# Pairing a minibinder with a strand of locust cuticle protein 19

The surface this binder covers is mainly an extended beta strand, where exposed backbone runs beside aromatic and charged side chains. It belongs to the chitin-binding type R&R domain of cuticle protein 19 from Locusta migratoria.

Target sequence: YPKYAFEYGVNDPHTGDVKRQWEERDGDVVRGEYSLLEPDGTTRTVTYTADAHNGFNAVVHRSGPSAHPAPA

Starting minibinder, 90 residues: GEAWASAWEDDENGVRHAVEVFANMVDGRIVVNAYVEGEKRPYIRAYADPYSDREIDEIEYLRRGDSPIQRRLMLKLIRKLVKLMKEALQ

Co-folded model of the target and the binder:
Amino acid sequence: YPKYAFEYGVNDPHTGDVKRQWEERDGDVVRGEYSLLEPDGTTRTVTYTADAHNGFNAVVHRSGPSAHPAPA
Amino acid sequence: GEAWASAWEDDENGVRHAVEVFANMVDGRIVVNAYVEGEKRPYIRAYADPYSDREIDEIEYLRRGDSPIQRRLMLKLIRKLVKLMKEALQ
């Protein structure tokens, strides 16, 4: 009976590369999410699940730079 | 760049084994330190040249008290972070 979780992140302010992921498994059920900052300043987030009943499912979300600090 | 990871896995008795791994650049190399959760000294340290064809150039086993599950998790996360650090430098 597999039961685990992991998470990781990378932050490189020189290239602007920001990535994060977590995943959790409980028996046959897997769920997780990953996100990355794209070159245009948008964040792509993919939320996914997998289980024997519903198979693999993923949803892609995108958010703009609306949280971007305004210039003074 | 910098990268971090953590993981846990429950063994057959329901006992949780948890680790933490951190990667950063030191003198032009990727250096990865892996810890059992809550401990201040690493068990494993790995070195990788970010532009080498080898995945990892050197591994030091600094301590010998980790469990087989902890060791497997630490090594898995080390490889993951090395890959992520190399990708971030591209």

All structures and binding outcomes here are computed by a model, not measured.

The binder's first strand makes backbone hydrogen bonds with target Lys3, Ala5, Glu7, Gly9 and Asn11, while its helix reaches target Tyr8 and Lys19. Each variant carries edits to the binder and is built on, and compared with, the best design so far, called the incumbent.

## 1. Asp10Glu

Binder Asp10, in the first strand, rests against target Lys3 and pairs with its backbone. Lengthening it to glutamate leaves the modelled likelihood of binding about the same. Glu10 keeps these contacts and adds a salt bridge to Lys3, while binder Glu9 loses touch with target Tyr4. An exposed ion pair may be worth little by itself. The edit is set aside.

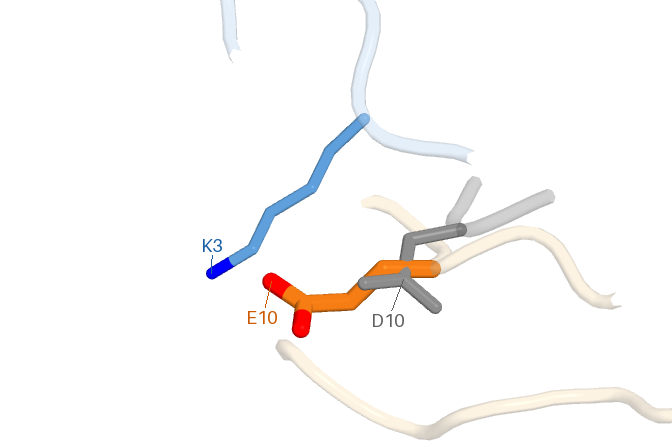
Asp10Glu beside target Lys3, with the old side chain in gray, the new one in orange and the target's residues in blue. These views use one predicted model apiece and draw its polar contacts as dashes; the text follows the consensus of the predictions, so the two can differ.

## 2. Ser6Ala/Lys80Leu/Leu89Ala

Binder Ser6 hydrogen-bonds to target Glu7 in addition to pairing with its backbone. In the helix, Lys80 lies against target Tyr8, and Leu89 has no lasting target contact. By the model, the variant is about as likely to bind as the start, which stays.

Ala6 retains the backbone pairing but trades the extra hydrogen bond for packing. Leu80 still meets Tyr8, and Ala89 remains free of the target. The serine hydroxyl seems dispensable, although opposing effects could cancel.

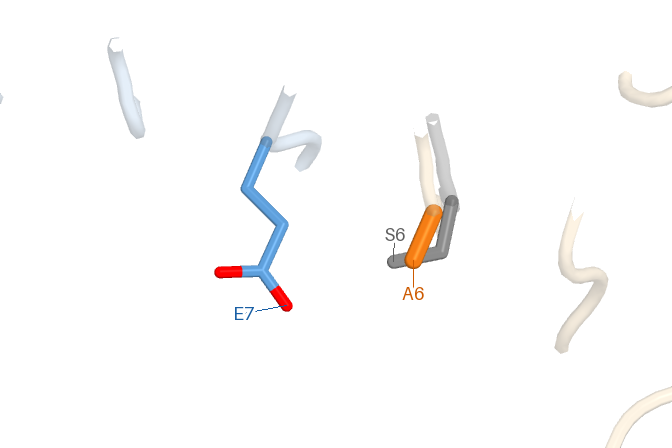
Ser6Ala next to target Glu7.

## 3. Trp4Asn/Ala5Trp/Ala7Tyr

In the middle of the pairing strand, binder Trp4 covers target Glu7, Tyr8 and Gly9, Ala5 touches target Tyr8, and Ala7 touches target Phe6. The model rates this variant far less likely to bind, and it is dropped.

No reliable bound arrangement emerges. Large rings replacing the alanines may crowd the target's aromatics, or the tryptophan's broad surface may be missed; the effects cannot be separated.

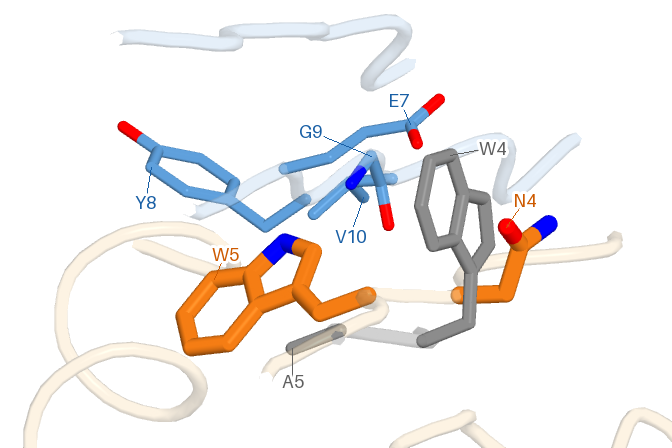
Trp4Asn and Ala5Trp with target Glu7, Tyr8, Gly9 and Val10.

## 4. Gly1Lys

Gly1, at the binder's amino terminus, only grazes target Asn11 and Asp12. With lysine here, predicted binding is essentially unchanged, and the incumbent stands. Lys1 forms a salt bridge with Asp12, but binder Asp10 loses its hold on target Lys3. A gain at one end of the strand may be offset at the other.

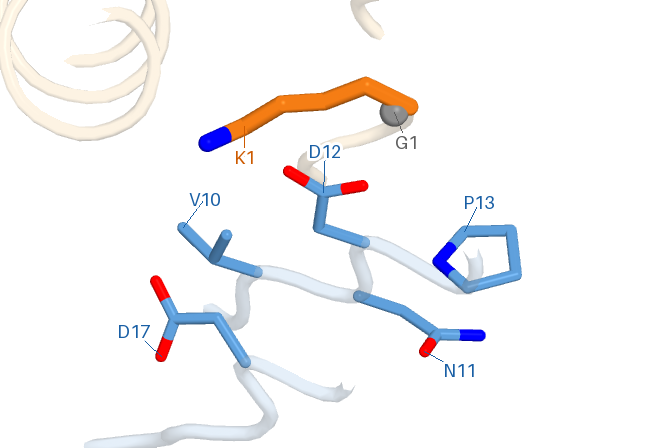
Gly1Lys near target Asn11, Asp12 and Pro13.

## 5. Glu20Tyr

Glu20 sits in the binder's second strand without a persistent target contact. Tyrosine makes binding neither more nor less likely in the model and is not kept. The ring also finds no partner on the target, which probably explains the indifference.

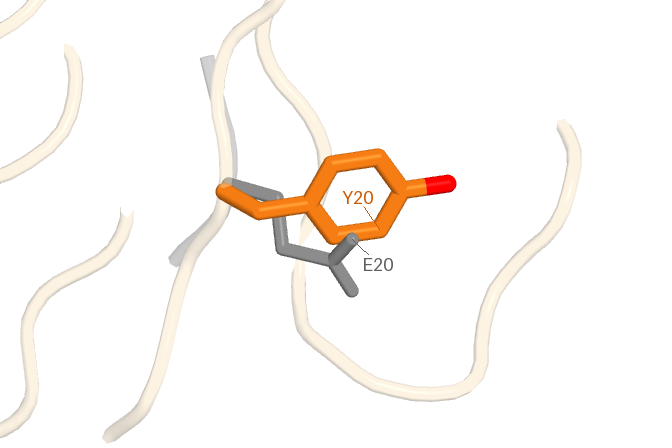
Glu20Tyr, with no target residue near enough to draw.

## 6. Trp8Ser

Binder Trp8 spreads over target Lys3, Tyr4 and Ala5 and pairs with the backbone of Ala5. The serine variant is computed to be about as likely to bind, so the incumbent remains.

Ser8 gives up the packing but preserves the backbone bond. Elsewhere, binder Ala88 picks up target Asp12 and Thr15. Either such shifts compensate, or the backbone matters more here than the ring.

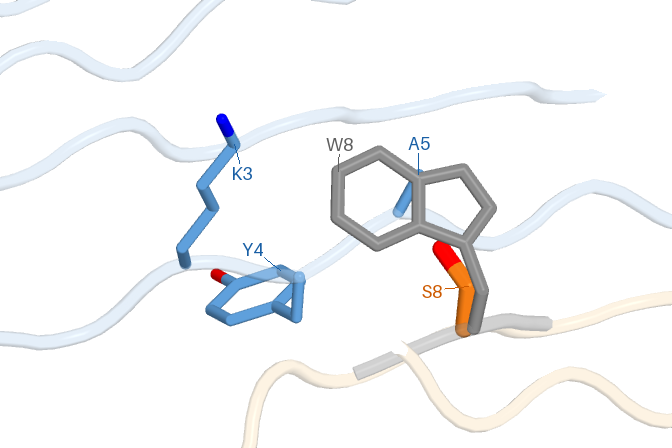
Trp8Ser alongside target Lys3, Tyr4 and Ala5.

## 7. Arg16Glu

Arg16, in the binder's second strand, puts a positive charge close to target Lys3, itself positive. Reversing that charge makes binding less likely by the model, and arginine stays.

The complex can no longer be placed with confidence, so contacts offer no explanation. Simple electrostatics would suggest a gain. Perhaps the arginine instead steadies the binder's own acidic hairpin.

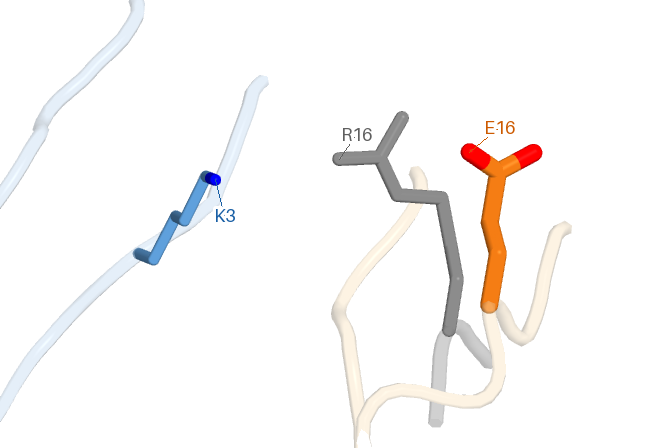
Arg16Glu near target Lys3.

## 8. Leu89Arg

Leu89, near the end of the binder's helix, has no regular partner on the target. Arginine raises the modelled likelihood of binding, and this variant becomes the incumbent. Arg89 forms a salt bridge with target Asp12, and binder Leu84 now touches target Val10. The salt bridge is the likelier cause, since the Val10 contact also appears in variants that make no difference.

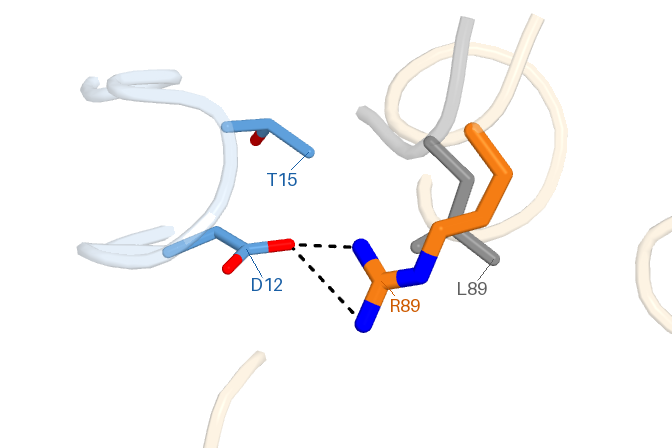
Leu89Arg with target Asp12 and Thr15.

## 9. Arg89Ala

Binder Arg89, now paired with target Asp12, is cut back to alanine. The result is less likely to bind, according to the model, and is not adopted. Ala89 makes no stable target contact. Binder Ala88 settles against Asp12 and binder Glu2 engages target Asn11 more closely, but these gains apparently do not replace the salt bridge.

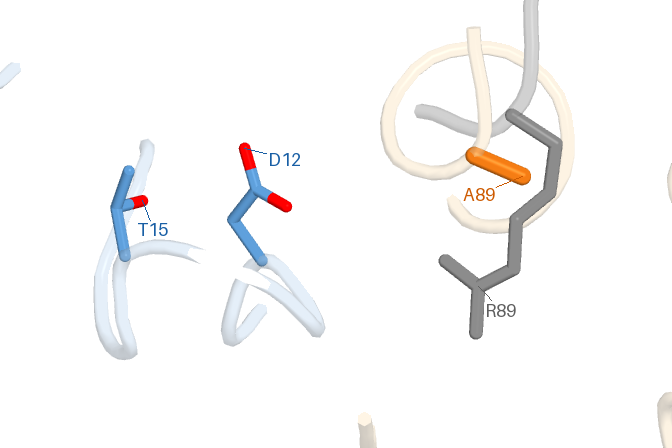
Arg89Ala with target Asp12 and Thr15.

## 10. Asp10Glu/Lys80Leu/Arg89Ala

In the incumbent, Asp10 meets target Lys3, Lys80 leans on target Tyr8, and Arg89 pairs with target Asp12. Together the edits make binding slightly more likely in the model, and all three are carried forward.

The Asp12 salt bridge is lost, though binder Ala88 touches that residue. Glu10 gains a salt bridge to Lys3, and Leu80 offers Tyr8 a wholly nonpolar neighbor. None of these edits helped in its earlier setting, so the small gain seems to belong to the combination.

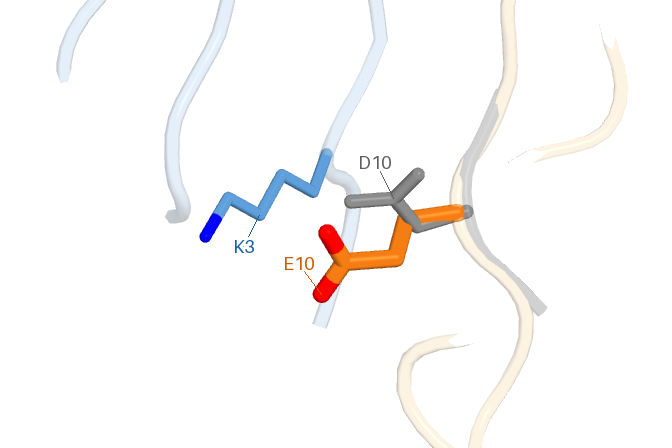
Asp10Glu facing target Lys3.

## 11. Gly1Arg/Ile69Glu/Leu75Glu

Binder Gly1 brushes target Asn11 and Asp12, while Ile69 and Leu75 in the helix lie outside the interface. The predicted chance of binding hardly moves, and the incumbent is retained.

Arg1 makes a salt bridge with Asp12 as binder Ala88 shifts from that residue to target Asp17. Neither glutamate engages the target. As with lysine, a charge pair made from the terminus may be too mobile to add much.

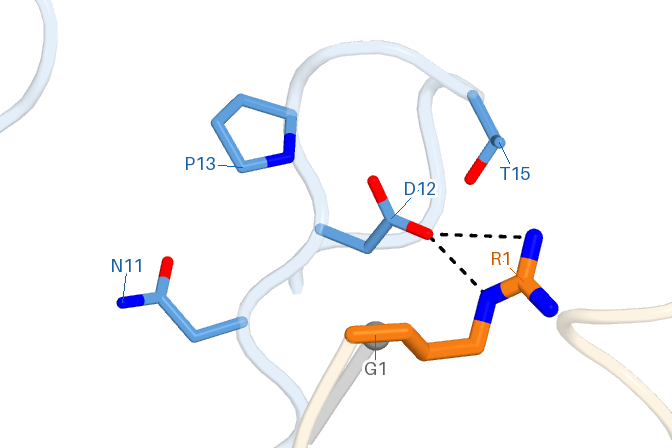
Gly1Arg among target Asn11, Asp12, Pro13 and Thr15.

## 12. Gly1Leu/Ala5Leu/Ala88His

Three small binder residues grow: Gly1 at the fringe of target Asn11 and Asp12, Ala5 against target Tyr8, and Ala88 against target Asp12. Binding becomes far less likely by the model, and the variant is discarded.

There is no trustworthy complex to inspect. Like variant 3, this one enlarges Ala5, which suggests that space beside Tyr8 is tight, although neither variant isolates that edit.

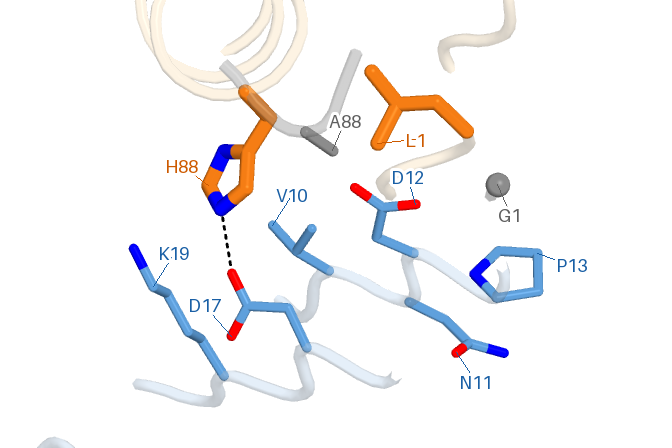
Ala88His and Gly1Leu with target residues including Asn11, Asp12, Asp17 and Lys19.

## 13. Leu77Tyr

Leu77 lies in the binder's helix and makes no sustained contact with the target. The model finds the tyrosine variant more likely to bind, making it the new incumbent.

Tyr77 reaches target Phe6, and no other contact changes. The longer, aromatic side chain probably helps bury a hydrophobic ring that binder Ala7 already touches from the strand.

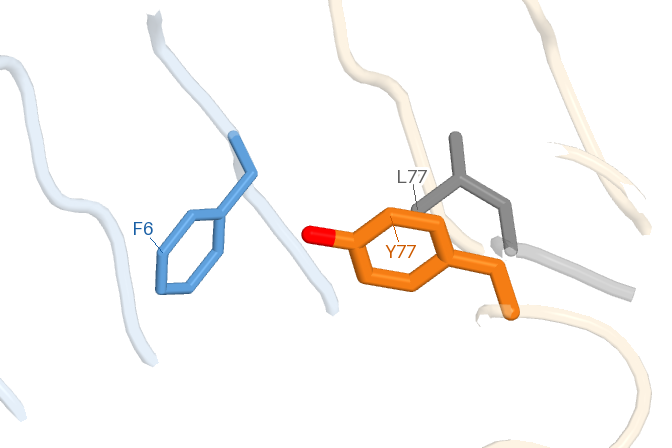
Leu77Tyr beside target Phe6.

## 14. Leu84Phe

Further along the helix, binder Leu84 nestles against target Tyr8 and Val10. Phenylalanine leaves the design slightly less likely to bind in the model, so leucine stays.

Phe84 keeps both partners and adds target Lys19, but binder Ala3 and Ala5 lose their contacts with Val10 and Tyr8. The bulkier ring may prop the target away from the pairing strand.

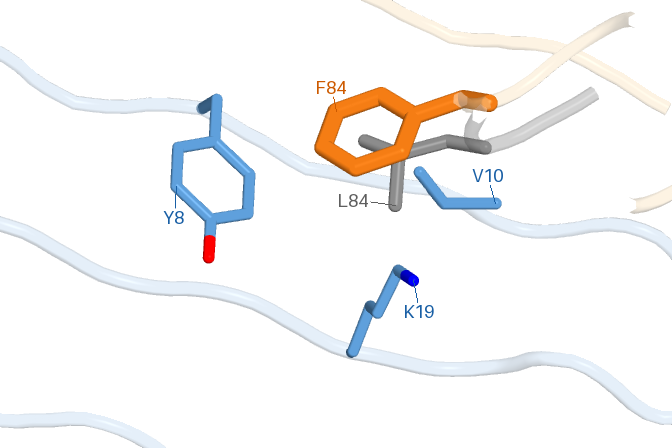
Leu84Phe with target Tyr8, Val10 and Lys19.

## 15. Asn33Asp

Asn33, in the binder's third strand, does not engage the target. With aspartate the computed likelihood of binding is much the same, and the edit is left behind. Asp33 is also outside the interface. Some contacts lapse elsewhere, including the salt bridge from binder Glu87 to target Lys19, which hints that they contribute little.

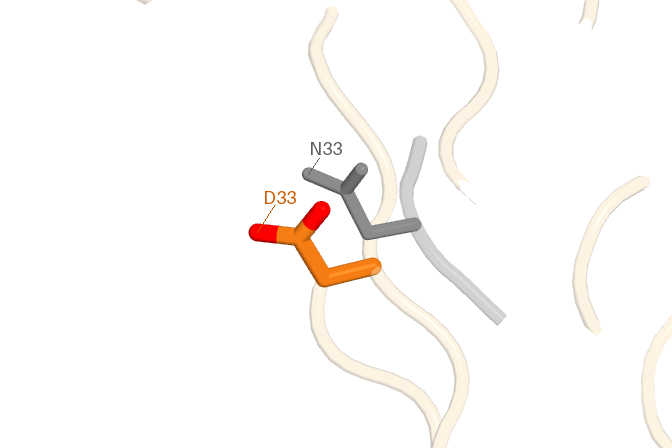
Asn33Asp, with no target residue within drawing range.

## 16. Asn24Glu

Asn24 belongs to the binder's second strand and lacks a consistent target partner. The model sees no real difference with glutamate, and the incumbent holds. The interface contacts are unchanged, so the added charge is presumably too remote to matter.

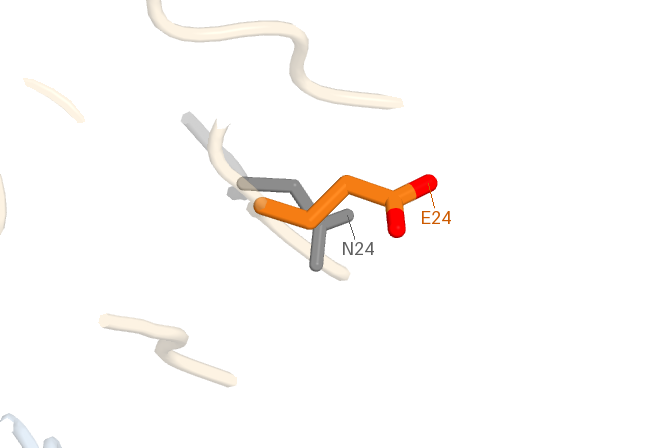
Asn24Glu, with no target residue close enough to appear.

## 17. Trp8Glu/Tyr43Arg/Tyr77Leu

Binder Trp8 covers target Lys3, Tyr4 and Ala5, Tyr77 meets target Phe6, and Tyr43 in the fourth strand is outside the interface. This variant is far less likely to bind, by the model, and is rejected.

Glu8 holds on to Ala5 alone, Leu77 loses Phe6, and Arg43 finds no target partner. Undoing Tyr77 probably explains part of the fall. Since serine was tolerated at position 8, the rest may reflect the new charge there, the loss of both interface rings together, or a disturbed fold around position 43.

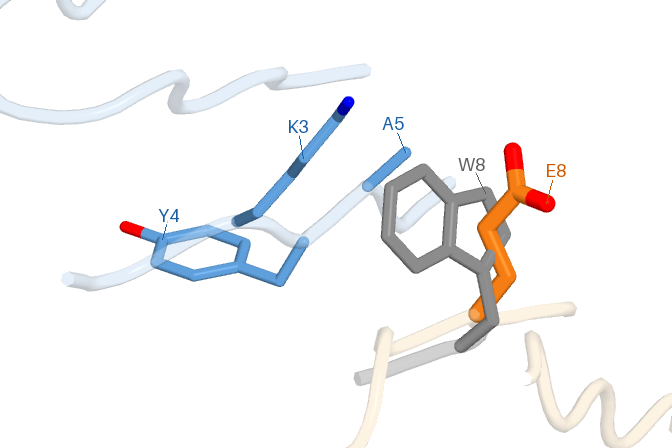
Trp8Glu alongside target Lys3, Tyr4 and Ala5.

## The best design and what the target wants

Variant 13 is the best overall, differing from the start by Asp10Glu/Leu77Tyr/Lys80Leu/Leu89Ala. By the model it is far more likely to bind than the start, though its interface is predicted with only moderate confidence.

Final sequence: GEAWASAWEEDENGVRHAVEVFANMVDGRIVVNAYVEGEKRPYIRAYADPYSDREIDEIEYLRRGDSPIQRRLMLKYIRLLVKLMKEAAQ

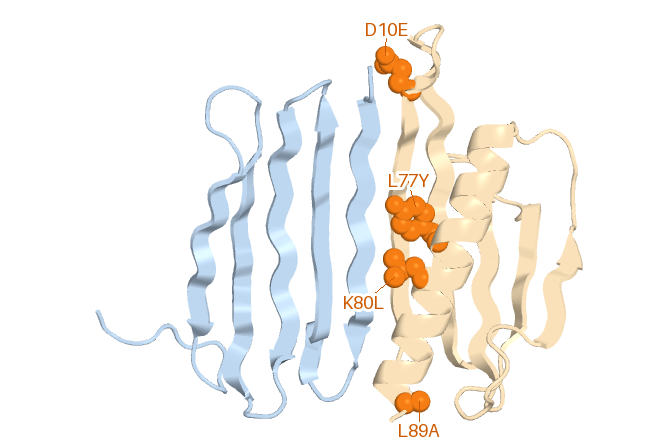
The whole final complex, with the target in pale blue, the binder in pale orange and the side chains that differ from the start as orange spheres.

The predictions favor a binder strand whose positions 2, 4, 6, 8 and 10 pair with the target's backbone, with alanines at 3, 5 and 7 leaving room for target Val10, Tyr8 and Phe6. The helix covers that hydrophobic row. Tyrosine at 77 has the clearest support, leucine slightly outdoes phenylalanine at 84, and leucine at 80 is favored in combination with Glu10 and Ala89. Tryptophans at 4 and 8 supply further packing, though serine is tolerated at 8.

Charge pairs depend on context. Arginine at 89, reaching target Asp12, improves predicted binding as a single edit, yet the best design does without it. Glutamate at 10 shows no benefit alone, nor does a positive charge at 1, and single edits at 20, 24 and 33 change little.

The predictions argue against glutamate at 16 and, on evidence from combined edits only, against crowding the strand's alanines, especially Ala5, or removing several aromatic side chains at once.